The target was a cobalamin adenosyltransferase from a bacterium of the candidate phyla. Its binding site comprised helices, adjoining loops and two strand residues, and the binder was a 116-residue nanobody.

Target sequence: MIMLTNKIAKVAIEDAQKEAEGLGIKISIAVVDEHGIIVNLAKMDGAFVVSPEFAYQKAYTSATLGLPTADIAKYSIPGSPYYNIVNILPGKLTTIEGGLPVIIDGNVVGGVGVGGSSDVTQDTLCAKKAVEILKAHIK

Starting nanobody: QVQLQESGGGLVQPGGSLRLSCAASGDVRDIALMGWYRQSPGKQRELVATILRNGATYHVYSVKGRFTISRENAKNAWYLQMNSLKPEDTGVYYCHALLRSLRHSWGQGTQVTVSS

Predicted complex (target, then binder):
């Protein structure tokens, strides 16, 4: 049974877009379920054309690995077991910061990805806002 | 902590099949990624196949079509079905887990020998 609905995802996306407006940036944001299936995705007017795809990849990665995308980057360095992890599912996995898992009681229920800013830490701030809203509504 | 225990290795003729098993115990919900690695004589350990939490799989080119990674969630078990085995598949096969704590867990390794 999936508690992460399109209606809840829409609320989370709207709050993340409000965060982006306060930061002076334009984003794309994706919310996926625990399997990496898109629940909702939105591109703010004027966000970079490629940003929806980046948002999707960040959401997919964080949901299916259960980790922030920034943390996964440690495995993309030479000498680590998965130094080329993005190559195992091209177009699905990324180590670029801005993806966060949604975890309820230790269970991954989905993922959020934000793309489109020149500063990926701002992408993460927007993603954190969405995760906060999702966790509040899924309970 | 996650502990991994492998089984199913052995001696097999070229063209034969083996099924490797990996049983996980401990904090299995901490597993972010599972994979099989192998170490051939004189070479470094290399990725063979991996499986994500959503069931998506990847197999390196040299084994694609011959090997299949899978899992059985009810048993916390992962498998590597190895068909059409070749002498170059000889080596020690390791089950590997990447944990959400960013730590690695490795099994003890199981020997696969394909005699020509």
């Amino acid at each position: 049974m999936i508690m992460l609905t399109n209606k809840i995802a829409k609320v989370a996306i709207e709050d993340a877009q409000k965060e982006a407006e306060g930061l002076g940036i334009k984003i794309s944001i994706a919310v996926v379920d625990e399997h990496g299936i898109i629940v909702n995705l939105a591109k703010m007017d004027g966000a970079f054309v490629v940003s929806p795809e980046f948002a999707y990849q960040k959401a997919y990665t964080s949901a299916t690995l259960g980790l922030p995308t920034a943390d996964i980057a440690k495995y993309s360095i030479p000498g680590s077991p998965y130094y080329n992890i993005v190559n195992i599912l091209p177009g699905k996995l990324t180590t670029i910061e801005g993806g966060l898992p949604v975890i309820i009681d230790g269970n991954v229920v989905g993922g959020v990805g934000v793309g489109g800013s020149s500063d990926v830490t701002q992408d993460t701030l927007c993603a954190k806002k969405a995760v906060e809203i999702l966790k509040a509504h899924i309970k | 902590q996650v502990q991994l225990q492998e089984s199913g290795g052995g001696l097999v003729q070229p063209g034969g099949s083996l099924r490797l098993s990996c049983a996980a115990s401990g904090d299995v919900r901490d597993i972010a990624l599972m994979g099989w690695y192998r170490q051939s004589p004189g070479k470094q350990r290399e990725l063979v196949a991996t499986i994500l939490r959503n069931g998506a799989t990847y197999h390196v080119y040299s084994v694609k079509g011959r090997f299949t990674i899978s899992r059985e969630n009810a048993k916390n078990a992962w498998y590597l079905q190895m068909n059409s085995l070749k002498p170059e598949d000889t080596g020690v096969y390791y089950c590997h887990a990447l944990l959400r704590s960013l730590r690695h867990s490795w099994g003890q390794g199981t020997q696969v020998t394909v005699s020509s």

All structures and binding effects were predicted by computation, and none was measured. Nanobody numbering was sequential rather than by an antibody scheme. Each candidate was made by mutating the reference, the best nanobody so far, and was compared with it.

## Candidate 1

Leu102 in CDR3 was mutated to Met. The leucine had rested against target Leu67, Asp71 and Tyr75, its backbone hydrogen-bonded to Tyr75. The swap left predicted binding about the same, and the reference was retained. Methionine kept those contacts, suggesting that either aliphatic chain fitted.

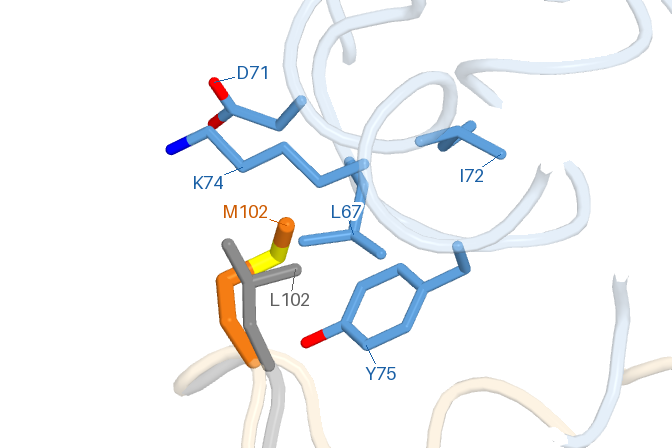
Leu102 (gray) to Met (orange), with target Leu67, Asp71 and Tyr75 (blue). The close-ups each come from a single predicted structure, whose polar contacts are dashed; some don't hold up in repeat predictions, and the text doesn't count them.

## Candidate 2

Leu33 to Tyr and Gly35 to Lys in CDR1 accompanied Asn54 to Gln in CDR2. Leu33 had touched target Leu65 and Tyr82, Gly35 had grazed Tyr82, and Asn54 had contacted His35, Tyr60 and Thr64. This nanobody was predicted to grip far worse. It could not be placed reliably on the target, and no single mutation could be blamed.

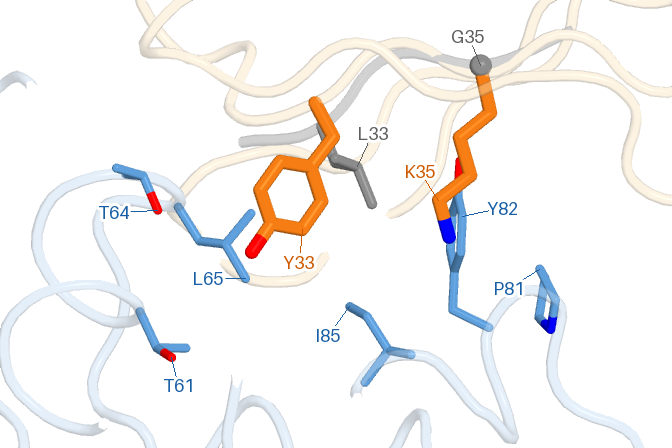
Leu33 to Tyr and Gly35 to Lys, overlaid on the reference pose near target Leu65 and Tyr82.

## Candidate 3

Asn54 was mutated to Ile. The asparagine had hydrogen-bonded to target Tyr60 and the His35 backbone while touching Thr64. With isoleucine in place, modelled engagement was far worse. The pose was uncertain, but a hydrocarbon side chain cannot replace an amide's hydrogen bonds, which probably explained the loss.

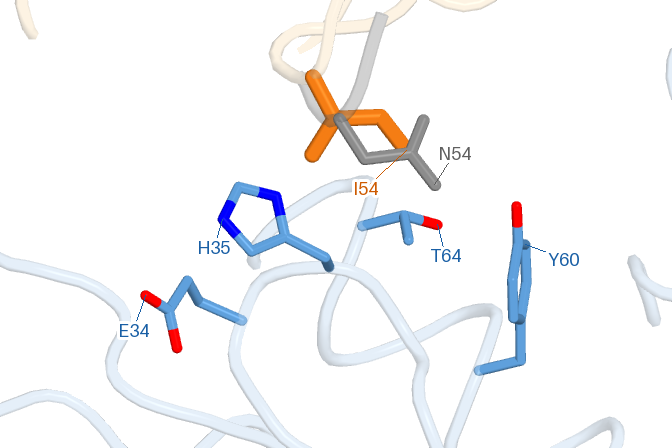
Asn54 to Ile, with target His35, Tyr60 and Thr64.

## Candidate 4

Arg53 in CDR2, which had lain against target Thr64, Leu65 and Val108, was mutated to Gly. The predicted effect was an impairment, with no dependable pose. Glycine probably removed useful contact surface and may have loosened the loop.

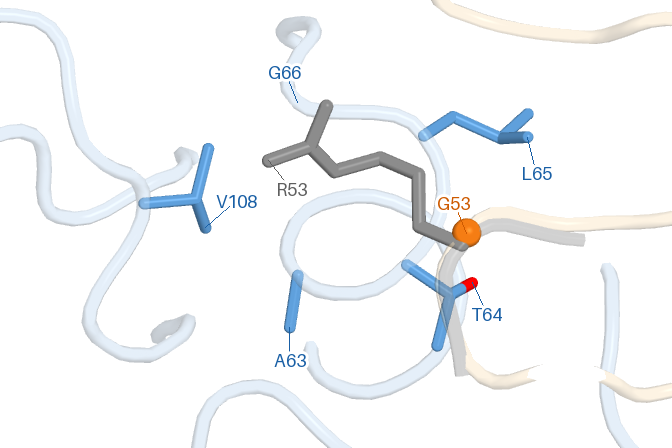
Arg53 to Gly, with target Thr64, Leu65 and Val108.

## Candidate 5

Arg29 in CDR1, which had hydrogen-bonded to the backbone of target Asp105, was mutated to Ser. Computed binding was worse than that of the reference. The new contacts were unresolved, although serine was plausibly too short to reach that backbone.

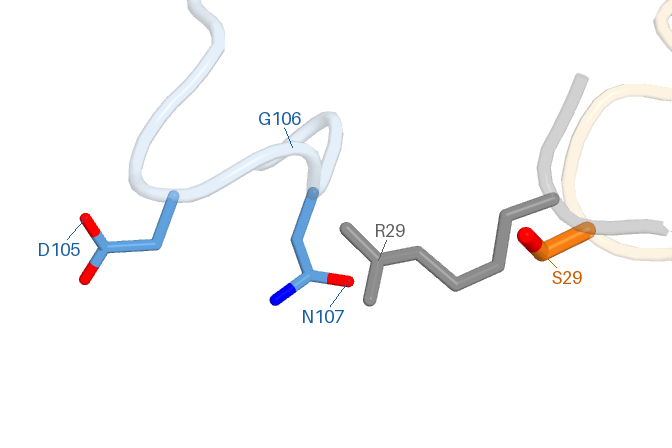
Arg29 to Ser, with target Asp105, Gly106 and Asn107.

## Candidate 6

Leu33 to Phe was combined with Thr57 to Val and Tyr58 to Thr in CDR2. Leu33 had contacted target Leu65 and Tyr82, Thr57 had brushed Leu89, and Tyr58 had covered Ile88. Predicted binding worsened greatly. No reliable pose emerged, and the individual effects could not be separated.

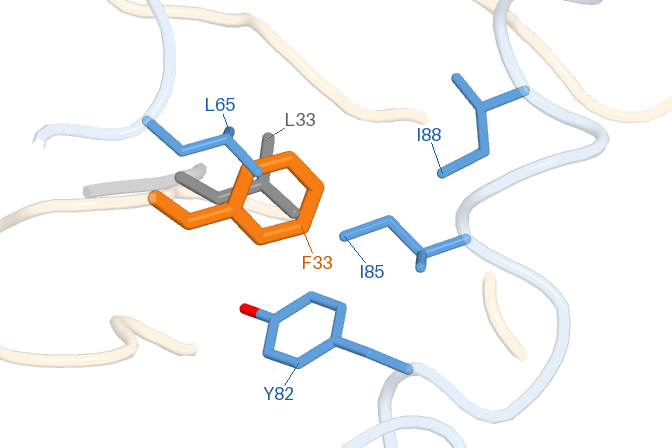
Leu33 to Phe, with target Leu65, Tyr82, Ile85 and Ile88.

## Candidate 7

Arg103 in CDR3, only marginally in contact with target Tyr75, was mutated to Val. The swap gave a nanobody expected to bind much like the reference, and it was not adopted. Valine made no consistent contact, suggesting a peripheral position.

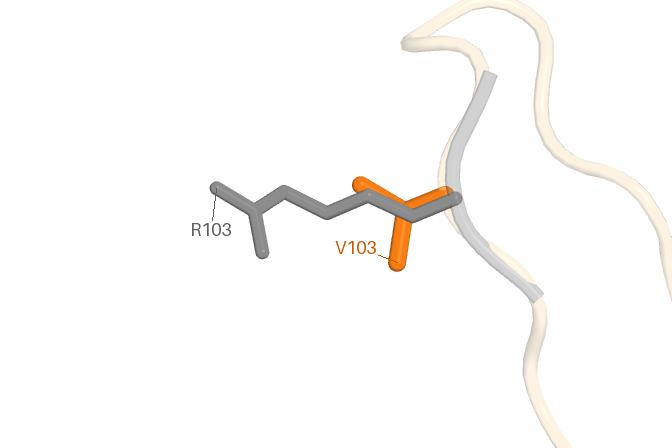
Arg103 to Val, with no target residue near enough to draw.

## Candidate 8

Leu102, which had adjoined target Leu67, Asp71 and Tyr75, was mutated to Trp. With tryptophan, the predicted grip was far worse and the pose uncertain. Since methionine had been tolerated, the rigid indole was probably too bulky.

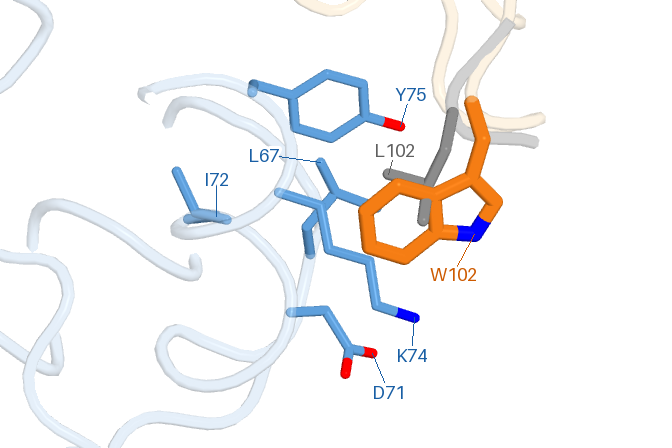
Leu102 to Trp, with target Leu67, Asp71 and Tyr75.

## Candidate 9

Arg29 to Ser and Met34 to Ser in CDR1 accompanied Leu52 to His in CDR2. Arg29 had bonded to target Asp105, Met34 had grazed Tyr82, and Leu52 had met Leu89 and Leu93. With these in place, modelled engagement was far worse, without a reliable pose. Polar histidine may have suited the target's leucines poorly, although Arg29 to Ser was already unfavorable alone.

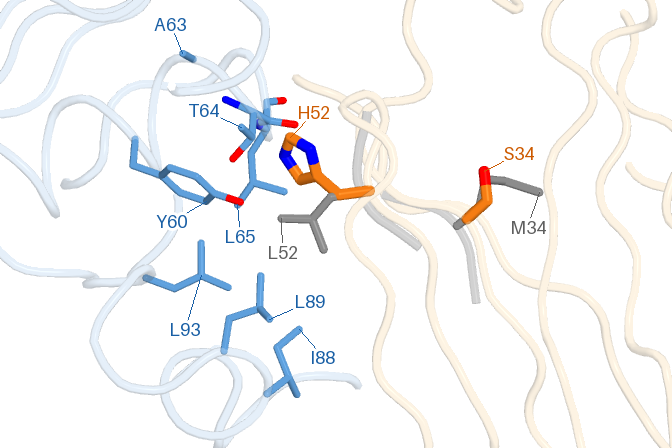
Leu52 to His and Met34 to Ser, overlaid on the reference pose near target Leu89 and Leu93.

## Candidate 10

His104 in CDR3, which had rested on target Tyr75 and Pro81, was mutated to Phe. The predicted effect was an improvement, and this candidate became the reference. Phenylalanine kept both contacts and added target Tyr82. Its nonpolar ring probably matched this cluster of rings better than imidazole did.

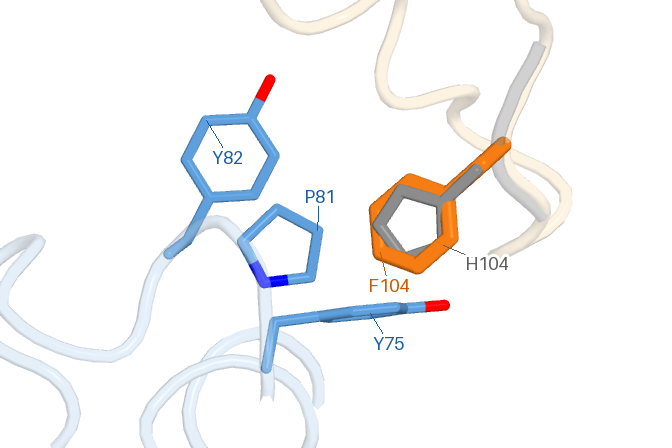
His104 to Phe, with target Tyr75, Pro81 and Tyr82.

## Candidate 11

Arg29 to Lys accompanied Arg100 to Thr and Leu102 to Trp in CDR3. Arg29 had hydrogen-bonded to target Asp105 and Asn107, and Arg100 to the target backbone at Gly66 and Gly106. Leu102 had touched Leu67 and Asp71. Computed binding was far worse than that of the reference, and the pose was unresolved. Tryptophan might have sufficed for the loss, given candidate 8.

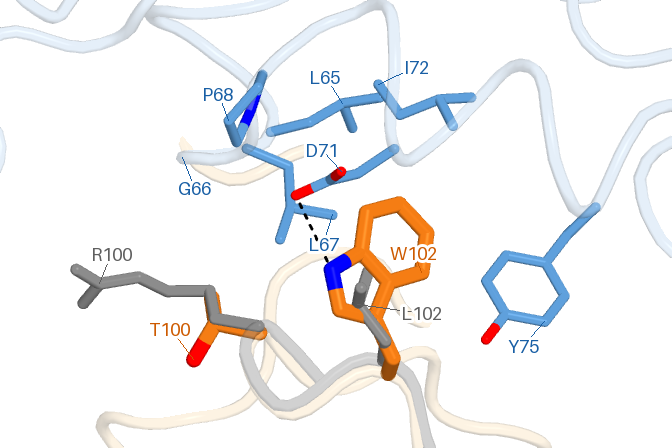
Leu102 to Trp and Arg100 to Thr, with target Gly66, Leu67, Asp71 and Tyr75.

## Candidate 12

Tyr58, which had covered target Ile88, was mutated to Gly. Predicted binding improved, and the mutation was carried forward. Glycine scarcely reached the target, but framework Leu47 now met target Ile85 and Ile88, and nanobody Leu52 met Tyr60, while contacts with target Leu65 were lost. Removing the ring may have let the framework settle against the isoleucines.

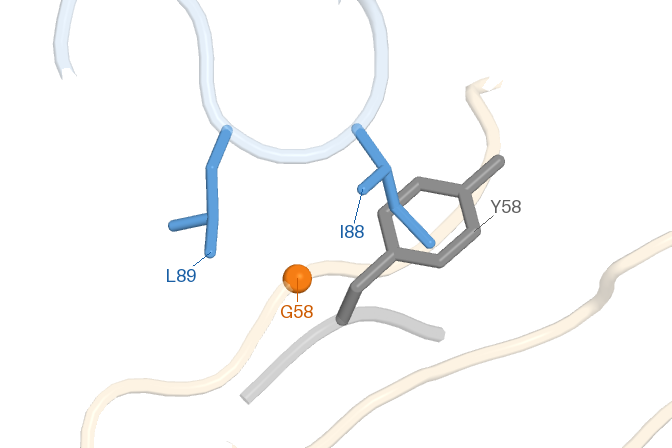
Tyr58 to Gly, with target Ile88 and Leu89.

## Candidate 13

Ala32 in CDR1, which had touched target Leu67, was mutated to Ser. The swap left expected binding about level, and the reference stood. Serine hydrogen-bonded to the backbone of target Leu65, and nanobody Leu33 exchanged target Tyr82 for Leu65. Gains and losses may have cancelled.

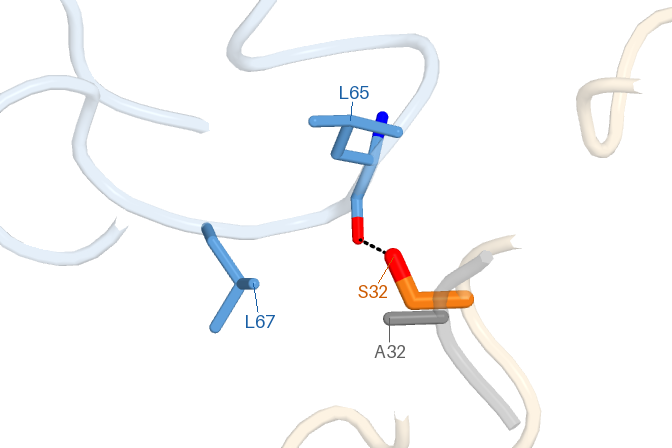
Ala32 to Ser, with target Leu65 and Leu67.

## Candidate 14

Ala32 to Ser was combined with Ala97 to Ile and Leu102 to Met in CDR3. Ala32 had touched target Leu67, Leu102 had touched Leu67 and Asp71, and Ala97 had lacked a consistent contact. This nanobody was predicted to grip far better and became the reference.

Ser32 bonded to the target's Leu65 backbone, Met102 added Tyr75, and nanobody Arg53 and Arg100 gained hydrogen bonds to the target backbone at Thr64 and Gly66, respectively. Ile97 made no lasting contact. The serine and methionine had each been neutral alone, the latter on an earlier reference, so Ile97 may have shaped CDR3 or the mutations may have cooperated. The contacts did not settle which.

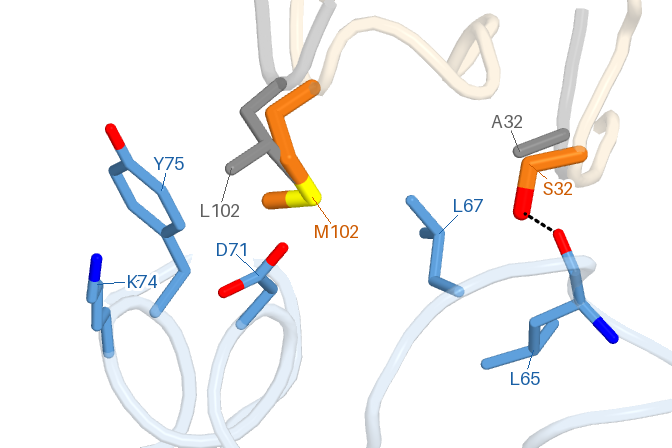
Leu102 to Met and Ala32 to Ser, with target Leu65, Leu67, Asp71 and Tyr75.

## Candidate 15

Leu98 in CDR3, which had bridged target Leu67 and Tyr82, was mutated to Pro. With proline in place, modelled engagement was far worse. Proline retained only Tyr82, and the hydrogen bonds from nanobody Arg53 to target Thr64 and from His96 to Tyr82 disappeared. Its short, constrained ring probably reduced reach and distorted the loop.

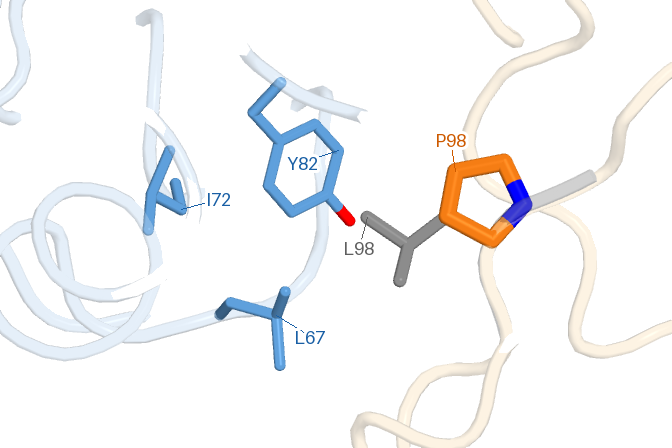
Leu98 to Pro, with target Leu67, Ile72 and Tyr82.

## Candidate 16

Met102, which had lain along target Leu67, Asp71 and Tyr75, was mutated to Gly. The predicted effect was an impairment. Glycine only skimmed Leu67 and Tyr75, suggesting that this surface needed a side chain to cover it.

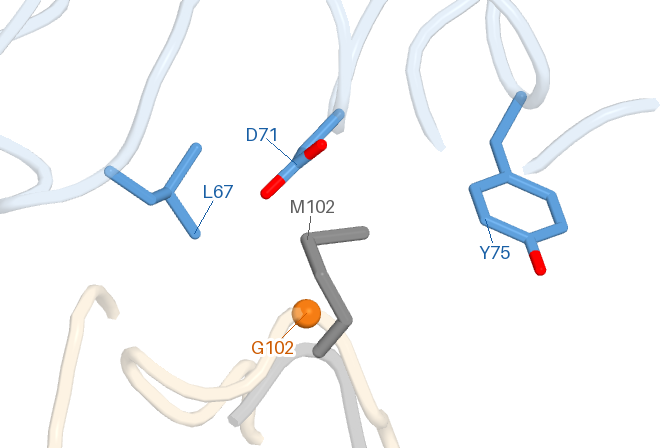
Met102 to Gly, with target Leu67, Asp71 and Tyr75.

## Candidate 17

Gly58 to Tyr accompanied His96 to Val and Arg100 to Phe in CDR3. Gly58 had grazed target Ile88 and Leu89, His96 had hydrogen-bonded to Tyr82, and Arg100 to the Gly66 backbone. Predicted binding worsened greatly. Tyr58 regained target Ile88 and Phe100 touched Gly66, Leu67 and Val108, but Val96 hardly reached Tyr82. Losing both hydrogen bonds and restoring the tyrosine may each have contributed.

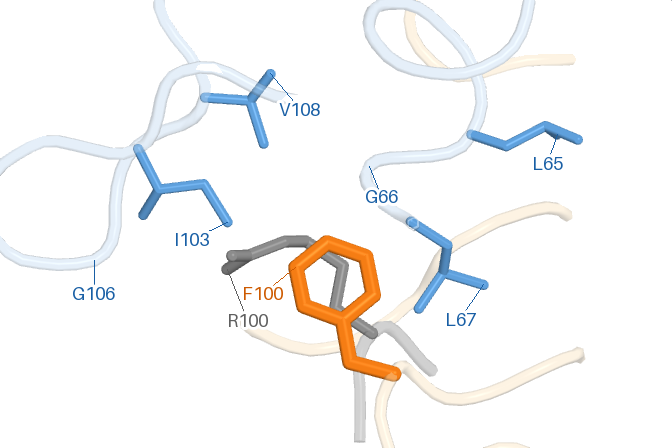
Arg100 to Phe, with target Gly66, Leu67 and Val108.

## Final design and target preferences

Candidate 14 was the best overall and was predicted to bind far better than the starting nanobody. It carried Ala32 to Ser, Tyr58 to Gly, Ala97 to Ile, Leu102 to Met and His104 to Phe.

Final nanobody: QVQLQESGGGLVQPGGSLRLSCAASGDVRDISLMGWYRQSPGKQRELVATILRNGATGHVYSVKGRFTISRENAKNAWYLQMNSLKPEDTGVYYCHILLRSMRFSWGQGTQVTVSS

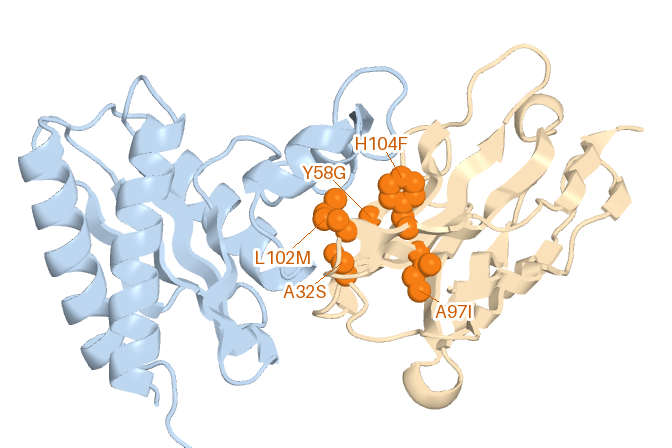
The final complex, with the target pale blue, the nanobody pale orange and the mutated side chains as orange spheres.

The predictions favored nonpolar CDR3 side chains over target Leu67, Tyr75, Pro81 and Tyr82: leucine at 98, leucine or methionine at 102, and phenylalanine at 104. Nanobody Leu33, Leu47 and Leu52 extended the hydrophobic contact, and glycine was preferred to tyrosine at 58. Nanobody Ser32, Tyr37, Arg53, Asn54, His96 and Arg100 supplied hydrogen bonds, mostly to the target backbone. Ser32, Ile97 and Met102 were favored as a set.

The predictions argued against tryptophan or glycine at 102, proline at 98, isoleucine in place of the Asn54 amide, and shortening Arg53 to glycine or Arg29 to serine.